Tuning a minibinder against a bacterial ABM domain-containing protein

The target is a bacterial ABM domain-containing protein with this sequence: MIIVLATVESTTEDINNLHQAIVDMQTATIETEPGNISYTFTTEIANPSTMHIVEKWQSMDALKEHFTTPHMAAFQKAMAGYPPKSMDVKLYEVAQELPFPEM

The starting minibinder is: MSLEELFREAARKMSPEQLDAIGDVLESHVARAERGESAGSDELALFGEQLRPFSERFSELSPEEQVRMARRAARIARERLRELRQ

Here is the predicted structure of the unmutated complex.
Amino acid sequence: MIIVLATVESTTEDINNLHQAIVDMQTATIETEPGNISYTFTTEIANPSTMHIVEKWQSMDALKEHFTTPHMAAFQKAMAGYPPKSMDVKLYEVAQELPFPEM
Amino acid sequence: MSLEELFREAARKMSPEQLDAIGDVLESHVARAERGESAGSDELALFGEQLRPFSERFSELSPEEQVRMARRAARIARERLRELRQ
Repeated sequence: MIIVLATVESTTEDINNLHQAIVDMQTATIETEPGNISYTFTTEIANPSTMHIVEKWQSMDALKEHFTTPHMAAFQKAMAGYPPKSMDVKLYEVAQELPFPEM
Repeated sequence: MSLEELFREAARKMSPEQLDAIGDVLESHVARAERGESAGSDELALFGEQLRPFSERFSELSPEEQVRMARRAARIARERLRELRQ
């Protein structure tokens, strides 16, 4: 299992302008990519110009296929119109899911 | 392999939609830099592993070198897109 954590610094205006593109990207990923476990765009409650994108993928191969999809290309094109100030993307391969600690 | 050759290799494998998108991203980078704005390369990460060799080295360039390379890479993407649509 692969976890992707992205942090995107933008503006509330640009995020609002990208709203439909974000919804379309999220919807198409979840509905059409069988290797996707979850795919969520969020904003920080206290700082709504900062987005956190949380993704879970069955494999690295599934994530690689994600980058080739038509909905990814459409999203990339929309992002070019409202570019972020910065973006940091980290990938993690999960060794195991741990149980909630016992007390 | 040169940075331009890395981009040409990636572009050869891209779909028309991907070429159109990366052309827009690279031209947006140039336009922002010419306006004196911060012109990040971070959105190149959204093009995935096929572009990673280019995007990693691109991020290490000086701002002036990034503008020159982004212009050249955008031209390559546009030329490749035209080839695929003929």

All structures and binding outcomes here are computed predictions, not measurements.

The first variant changes Leu46 to Tyr and Phe47 to Tyr in the binder's third helix, and its predicted bond with the target is weaker than in the starting design. Originally, Leu46 rests against the target's Gln76, Met79 and Met87 and hydrogen-bonds to Gln76 through its backbone, while Phe47 also leans on Gln76. The variant cannot be placed reliably on the target. Tyrosine's bulk and hydroxyl may suit this largely greasy patch poorly, though either mutation could be responsible.

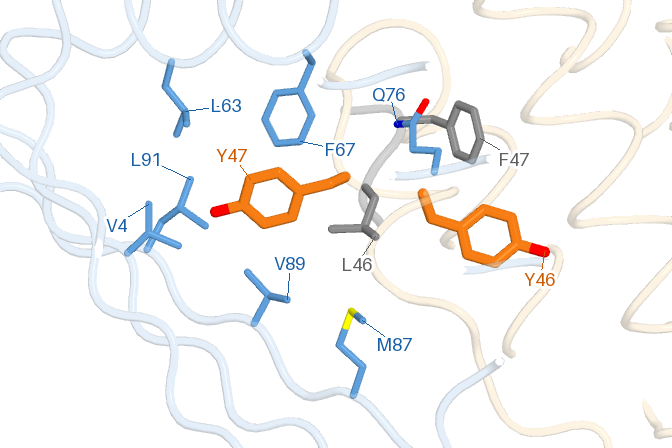
Leu46 to Tyr and Phe47 to Tyr, overlaid on the earlier pose near the target's Phe67, Gln76 and Met87, with old side chains gray, new ones orange and target residues blue. Throughout, dashed lines are the polar contacts of just the one model drawn; the text goes by what most predictions agree on, which may be fewer bonds.

With Phe47 to Met alone, predicted binding weakens. Again no dependable pose emerges. Methionine is hydrophobic too, so greasiness seems insufficient here, and the flat, rigid phenyl ring may be what fits against the target's Gln76.

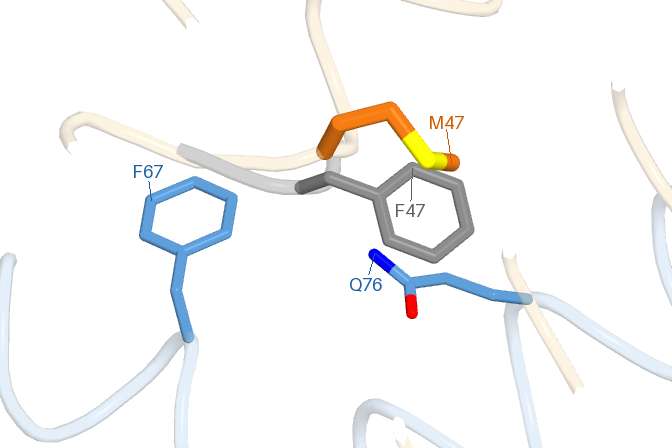
Phe47 to Met, with the target's Phe67 and Gln76.

Versus the starting design, the Asp24 to Val variant is predicted to be the stronger binder. This second-helix position gives up a salt bridge with the target's Lys77 and packs against that lysine instead, while the binder's Ala21 loses contact with the target's Gln76 and Lys77. Exposed salt bridges often contribute little, and valine may gain more by covering the hydrocarbon stem of the lysine. Val24 is carried forward.

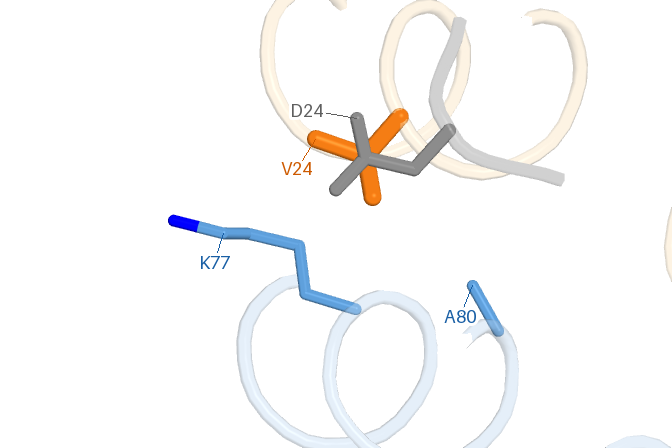
Asp24 to Val, with the target's Lys77 and Ala80.

For this binder, Ala39 to Val together with Glu43 to Gln is predicted to help binding. Loop position 39 has no lasting target contact in either form. In the third helix, Glu43 lay against the target's Pro84, whereas Gln43 meets both Pro83 and Pro84 and hydrogen-bonds to the backbone of Met79. An amide can donate a hydrogen bond to a backbone carbonyl, which a charged carboxylate cannot. That makes Gln43 the likelier contributor, though it is not tested alone. Both mutations are kept.

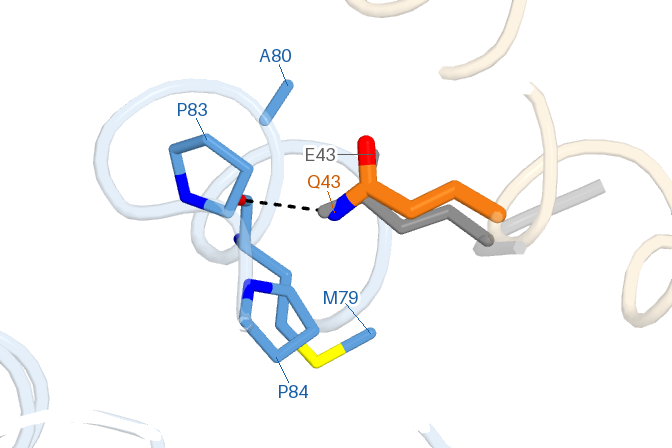
Glu43 to Gln, with the target's Met79, Ala80, Pro83 and Pro84.

In the variant with Ser28 to Ala and Asp42 to Gly, the modelled interaction with the target is weakened. Ser28, in the second helix, hydrogen-bonds to the backbone of the target's Ala80, and alanine replaces that bond with nonpolar contact. In the loop, Asp42 grazes the target's Ser86 and Met87, and glycine grazes only Met87. The binder's Gln43 also loses its hydrogen bond to the target's Met79, so the missing polar contacts may contribute.

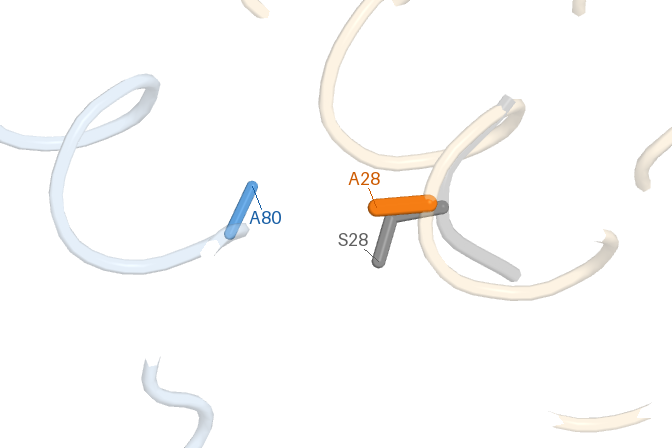
Ser28 to Ala, with the target's Ala80.

Once Asp42 to Gly is in the sequence by itself, predicted affinity is lower than in the best design so far. Losing a faint contact with the target's Ser86 hardly explains this, although glycine may also loosen the loop. This mutation could therefore account for the previous result without any harm from Ala28.

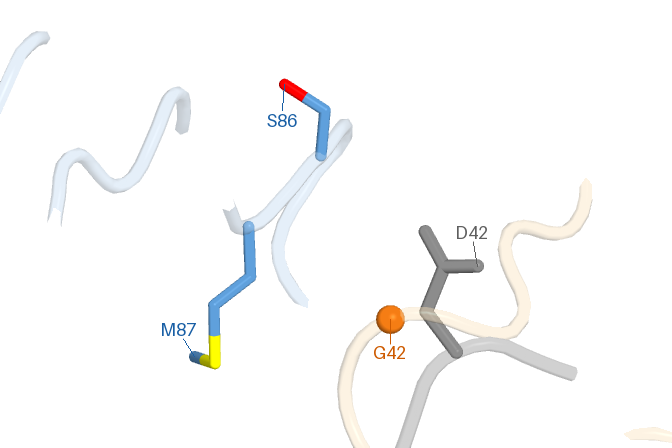
Asp42 to Gly, with the target's Ser86 and Met87.

In the variant with Ala21 to Leu and Leu46 to Arg, the predicted bond with the target is much weaker than in the best design so far. Ala21, in the second helix, sits against the target's Ala73, and Leu46 against its Met87. After the changes, no trustworthy pose is found. Leucine may crowd a spot suited to a methyl group, and arginine brings a charge to a hydrophobic surface. Either could be disruptive.

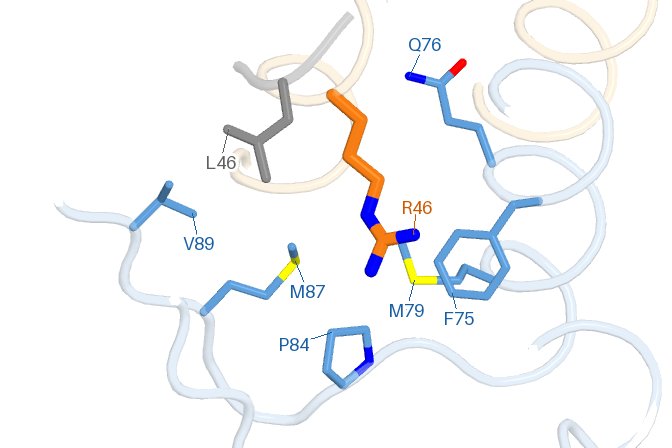
Leu46 to Arg, overlaid on the earlier pose near the target's Phe75, Gln76, Met79 and Met87.

With Asp42 to Gly and Ala45 to Leu, computed binding weakens. Gly42 again keeps just a faint contact with the target's Met87. Ala45, in the third helix, has no regular partner on the target, and leucine only brushes Phe67. The larger side chain apparently does too little to offset the cost of the glycine in this design.

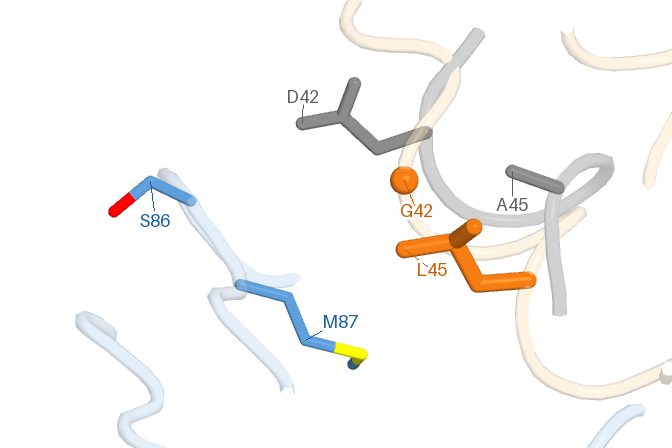
Asp42 to Gly and Ala45 to Leu, with the target's Ser86 and Met87.

Versus the best design so far, the variant with Ala45 to Leu and Gln50 to Asp is predicted to be about an equally good binder. Leu45 again just skims the target's Phe67, and position 50, in the fourth helix, makes no consistent contact as either residue. So little change at the interface fits a level result, and neither mutation is kept.

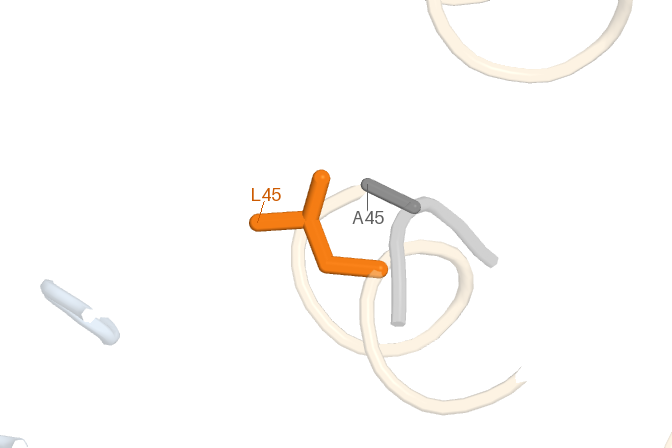
Ala45 to Leu, with no target residue close enough to draw.

For this binder, Glu17 to Gln is predicted to be roughly binding-neutral. Both side chains make only glancing contact with the target's Ala73 from the second helix. The charge seems to matter little here, and Glu17 stays.

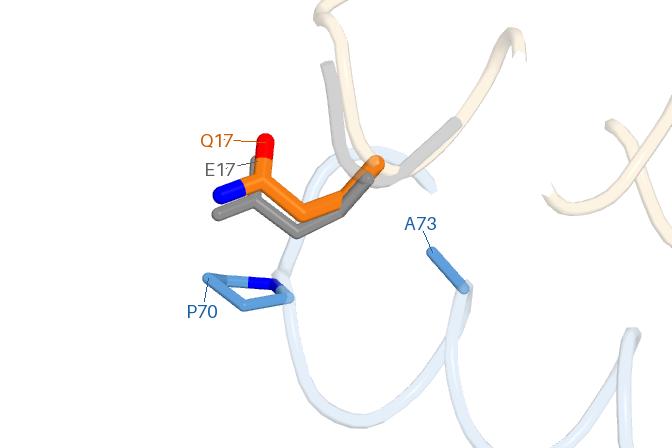
Glu17 to Gln, with the target's Pro70 and Ala73.

In the variant with Gly23 to Ala and Ala45 to Leu, the modelled interaction with the target is largely preserved. Neither position holds a target contact before or after. Alanine generally favors a helix more than glycine does, but any such benefit to the second helix does not show here, and the pair is set aside.

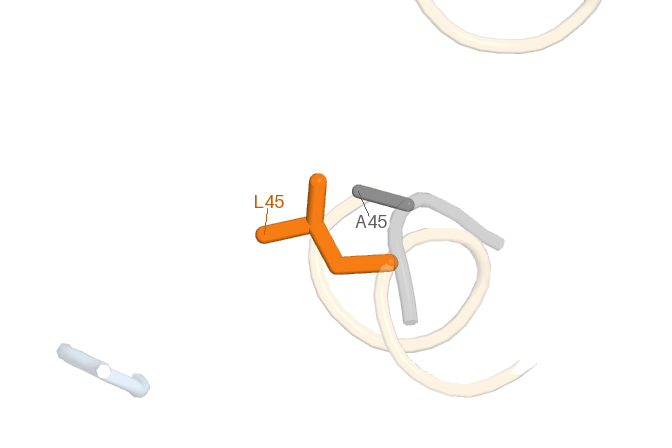
Ala45 to Leu, with no target residue within drawing range.

Once Gln18 to Tyr is in the sequence, affinity is expected to be lower. Gln18, in the second helix, lightly touches the target's Phe67, Thr68 and Ala73. Tyrosine presses against those residues, reaches Thr69 and Met72 as well, and hydrogen-bonds to the backbone of Phe67. The contacts do not explain the decline, a reminder that a busier interface need not be a better one.

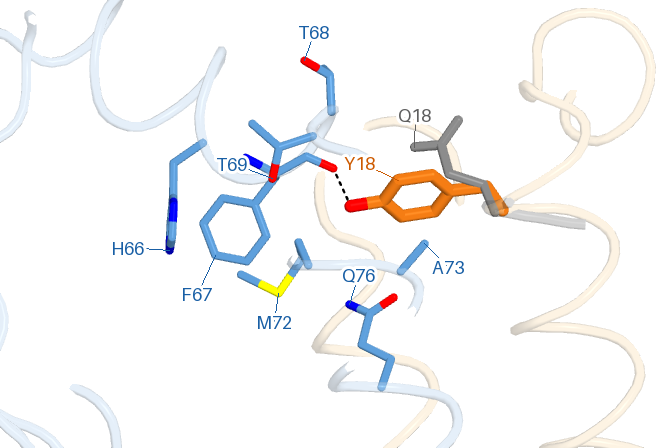
Gln18 to Tyr, with the target's Phe67, Thr68, Thr69, Met72 and Ala73.

In the variant with Gly23 to Ala and Ser28 to Ala, the predicted bond with the target is stronger than in the best design so far. Ala23 makes no target contact, while Ala28 again trades serine's hydrogen bond for packing against the target's Ala80. Elsewhere, the binder's Arg32 gains a hydrogen bond to the backbone of the target's Gly81, and the binder's Ser41 forms a backbone-to-backbone hydrogen bond with the target's Pro84. The alanines may steady the second helix and help neighboring parts settle. Neither is tested alone, and both are carried forward.

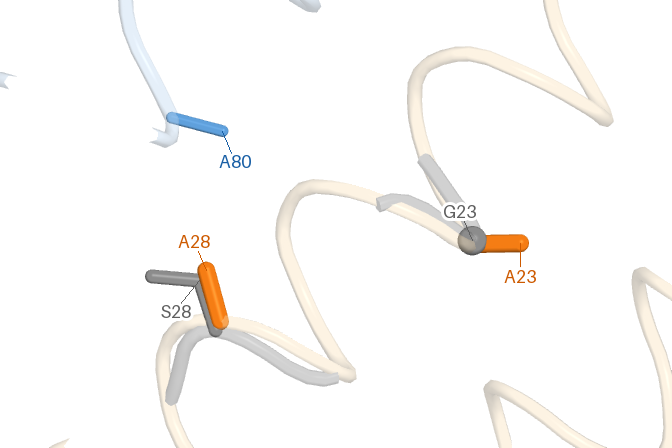
Ser28 to Ala and Gly23 to Ala, with the target's Ala80.

With Arg32 to Asp and Leu46 to Met, predicted binding weakens sharply. Arg32, in the second helix, lies on the target's Pro83 and hydrogen-bonds to its Gly81. The short aspartate loses that bond and scarcely reaches Pro83. Met46 retains leucine's contacts and adds packing with the target's Phe75, Gln76 and Met79. Meanwhile, the binder's Ser41 lets go of the target's Pro84, and its Gln43 no longer packs against Met79. The losses point toward Asp32, but methionine may share the responsibility.

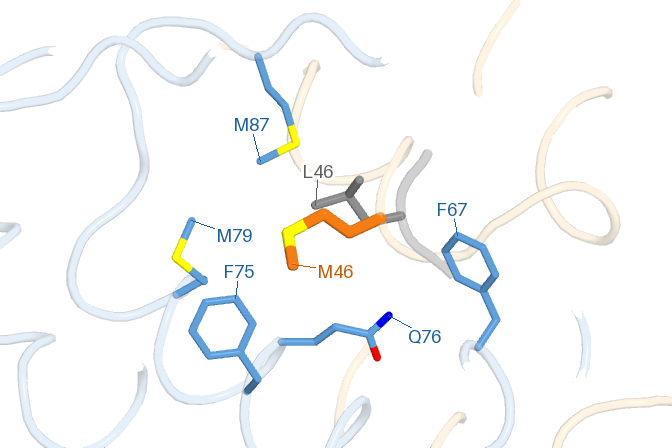
Leu46 to Met, with the target's Phe75, Gln76, Met79 and Met87.

Versus the best design so far, the variant with Val25 to Tyr and Phe47 to Gln is predicted to be a far weaker binder. In the second helix, Val25 touches the target's Ala80, and tyrosine extends to Met79 too. Position 47 leaves the target's Gln76 for Phe67. The binder's Leu44 now meets the target's Phe75, Gln76 and Met79, while its Gln43 loses Met79 and Pro83. This looks like a shift of the third helix, perhaps from crowding by tyrosine or from losing the phenyl ring.

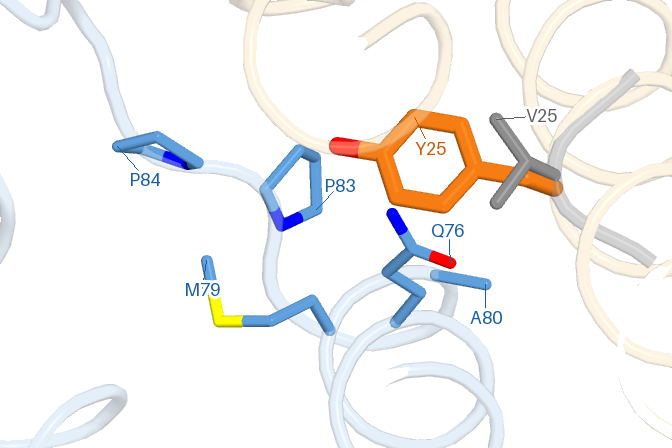
Val25 to Tyr, with the target's Gln76, Met79, Ala80 and Pro83.

For this binder, Gln43 to Val with Leu46 to Ser is predicted to hinder binding. Valine cannot make glutamine's hydrogen bond to the target's Met79, and its contact with Met79, Pro83 and Pro84 shrinks to a light touch on Pro83. Ser46 keeps the backbone hydrogen bond to the target's Gln76 but loses Met87. The binder's Ala28 also leaves the target's Ala80, and its Glu49 loses a salt bridge to the target's Lys64. Both new side chains are probably too short to cover the same surface.

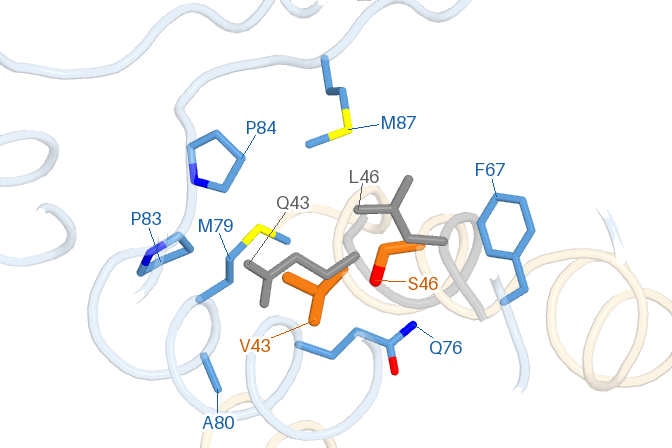
Leu46 to Ser and Gln43 to Val, with the target's Gln76, Met79, Pro83, Pro84 and Met87.

In the variant with Asp42 to Gly and Gln50 to Asp, the modelled interaction with the target is strengthened. Neither old residue holds a target contact at this stage. Asp50 makes none either, and Gly42 only grazes the target's Met87. The larger changes lie elsewhere: the binder's Ser41 gains a backbone-to-backbone hydrogen bond with Met87, and its Glu17 and Leu46 reach the target's Pro70 and Phe75, respectively. In exchange, the binder's Asp20 and Val25 stop packing on the target's Lys77 and Ala80, and its Arg32 loses the bond to Gly81.

Glycine's flexibility may let the loop lie along the target's strand. Since the same mutation fared poorly before, any benefit seems to depend on Asp50 or on the alanines now at 23 and 28. Both mutations are kept.

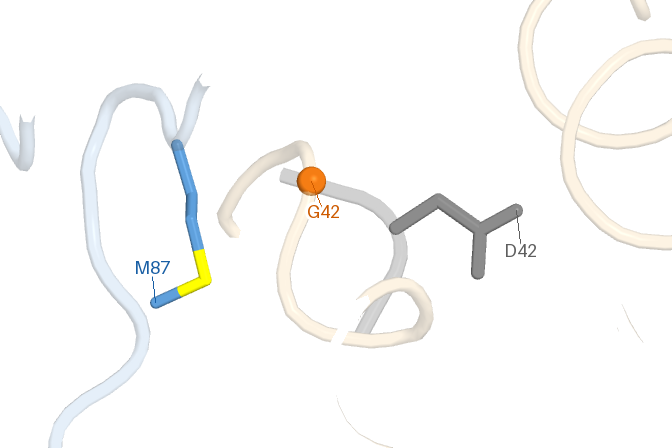
Asp42 to Gly, with the target's Met87.

Once Gly42 to Pro and Leu46 to Ser are in the sequence, predicted affinity is much lower. Pro42 has no stable target contact, and the binder's Ser41 loses its backbone bonds to the target's Pro84 and Met87. Ser46 hydrogen-bonds to the target's Gln76 and touches Phe67, but gives up leucine's packing with Phe75, Gln76 and Met87. The binder's Asp20 and Glu49 regain contact with the target's Lys77 and Lys64, without rescuing the result. Rigid proline may distort the loop, while serine likely leaves the hydrophobic patch underfilled.

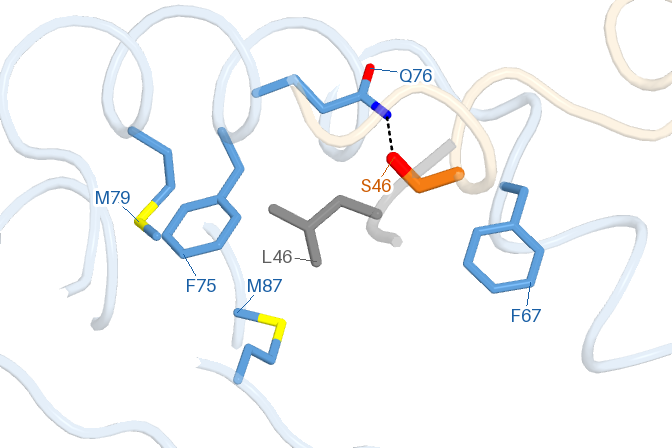
Leu46 to Ser, with the target's Phe67, Phe75, Gln76 and Met87.

In the variant with Ala21 to Ser and Ala45 to Met, the predicted bond with the target is far weaker than in the best design so far. Ala21 nestles against the target's Ala73 and Lys77. Serine keeps Ala73 and loses Lys77, adding hydrogen bonds to Gln76 and the Ala73 backbone. Ala45 skims the target's Phe67, Met87 and Val89, whereas methionine settles on Val89 alone. Burying a hydroxyl can cost more than its hydrogen bonds repay, but these contacts do not clearly explain so large a drop.

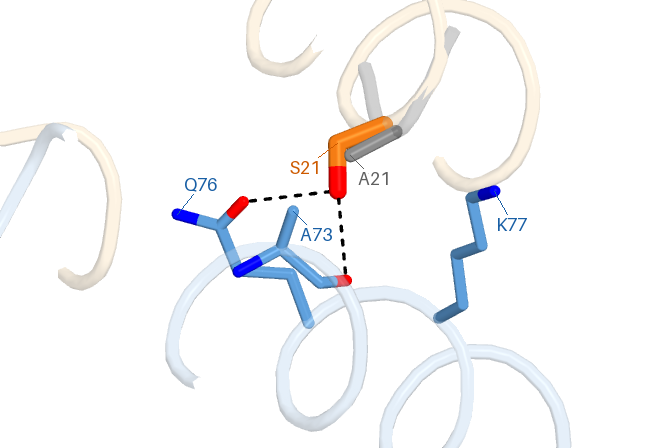
Ala21 to Ser, with the target's Ala73, Gln76 and Lys77.

The best design overall carries Gly23 to Ala, Asp24 to Val, Ser28 to Ala, Ala39 to Val, Asp42 to Gly, Glu43 to Gln and Gln50 to Asp. It is predicted to bind far better than the starting design, with a confidently modelled interface.

Its sequence is: MSLEELFREAARKMSPEQLDAIAVVLEAHVARAERGESVGSGQLALFGEDLRPFSERFSELSPEEQVRMARRAARIARERLRELRQ

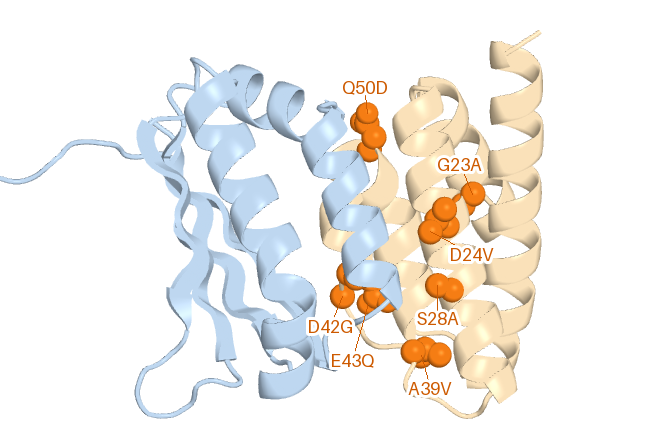
The final complex, with the target pale blue, the binder pale orange and side chains that differ from the start as orange spheres.

Along the target's Ala73, Lys77 and Ala80, the predictions favor compact, nonpolar binder residues: Ala21, Val24 and Ala28. Val24 has the cleanest support, since it improves the prediction on its own. Around them, the binder's Glu17 rests on the target's Pro70, Gln18 hydrogen-bonds to the Phe67 backbone, Asp20 forms a salt bridge with Lys77, and the long side chain of Arg32 reaches Pro83.

In the third helix, the predictions favor leucine at 46 against the target's Phe75, Gln76 and Met87, phenylalanine at 47 against Gln76, and neutral glutamine at 43 beside Pro84. They also favor a loop that lets the binder's Ser41 pair its backbone with the target's Pro84 and Met87, with glycine at 42 favored only in the right company.

The clearest things to avoid are methionine at 47 and tyrosine at 18, each unfavorable alone. Every variant that replaces Leu46 or Ala21 also fares worse, as do those with tyrosine at 25, aspartate at 32, proline at 42 or valine at 43, though always alongside another mutation. Overall, the predictions favor a close fit of modest side chains around Leu46 and Phe47 over added bulk.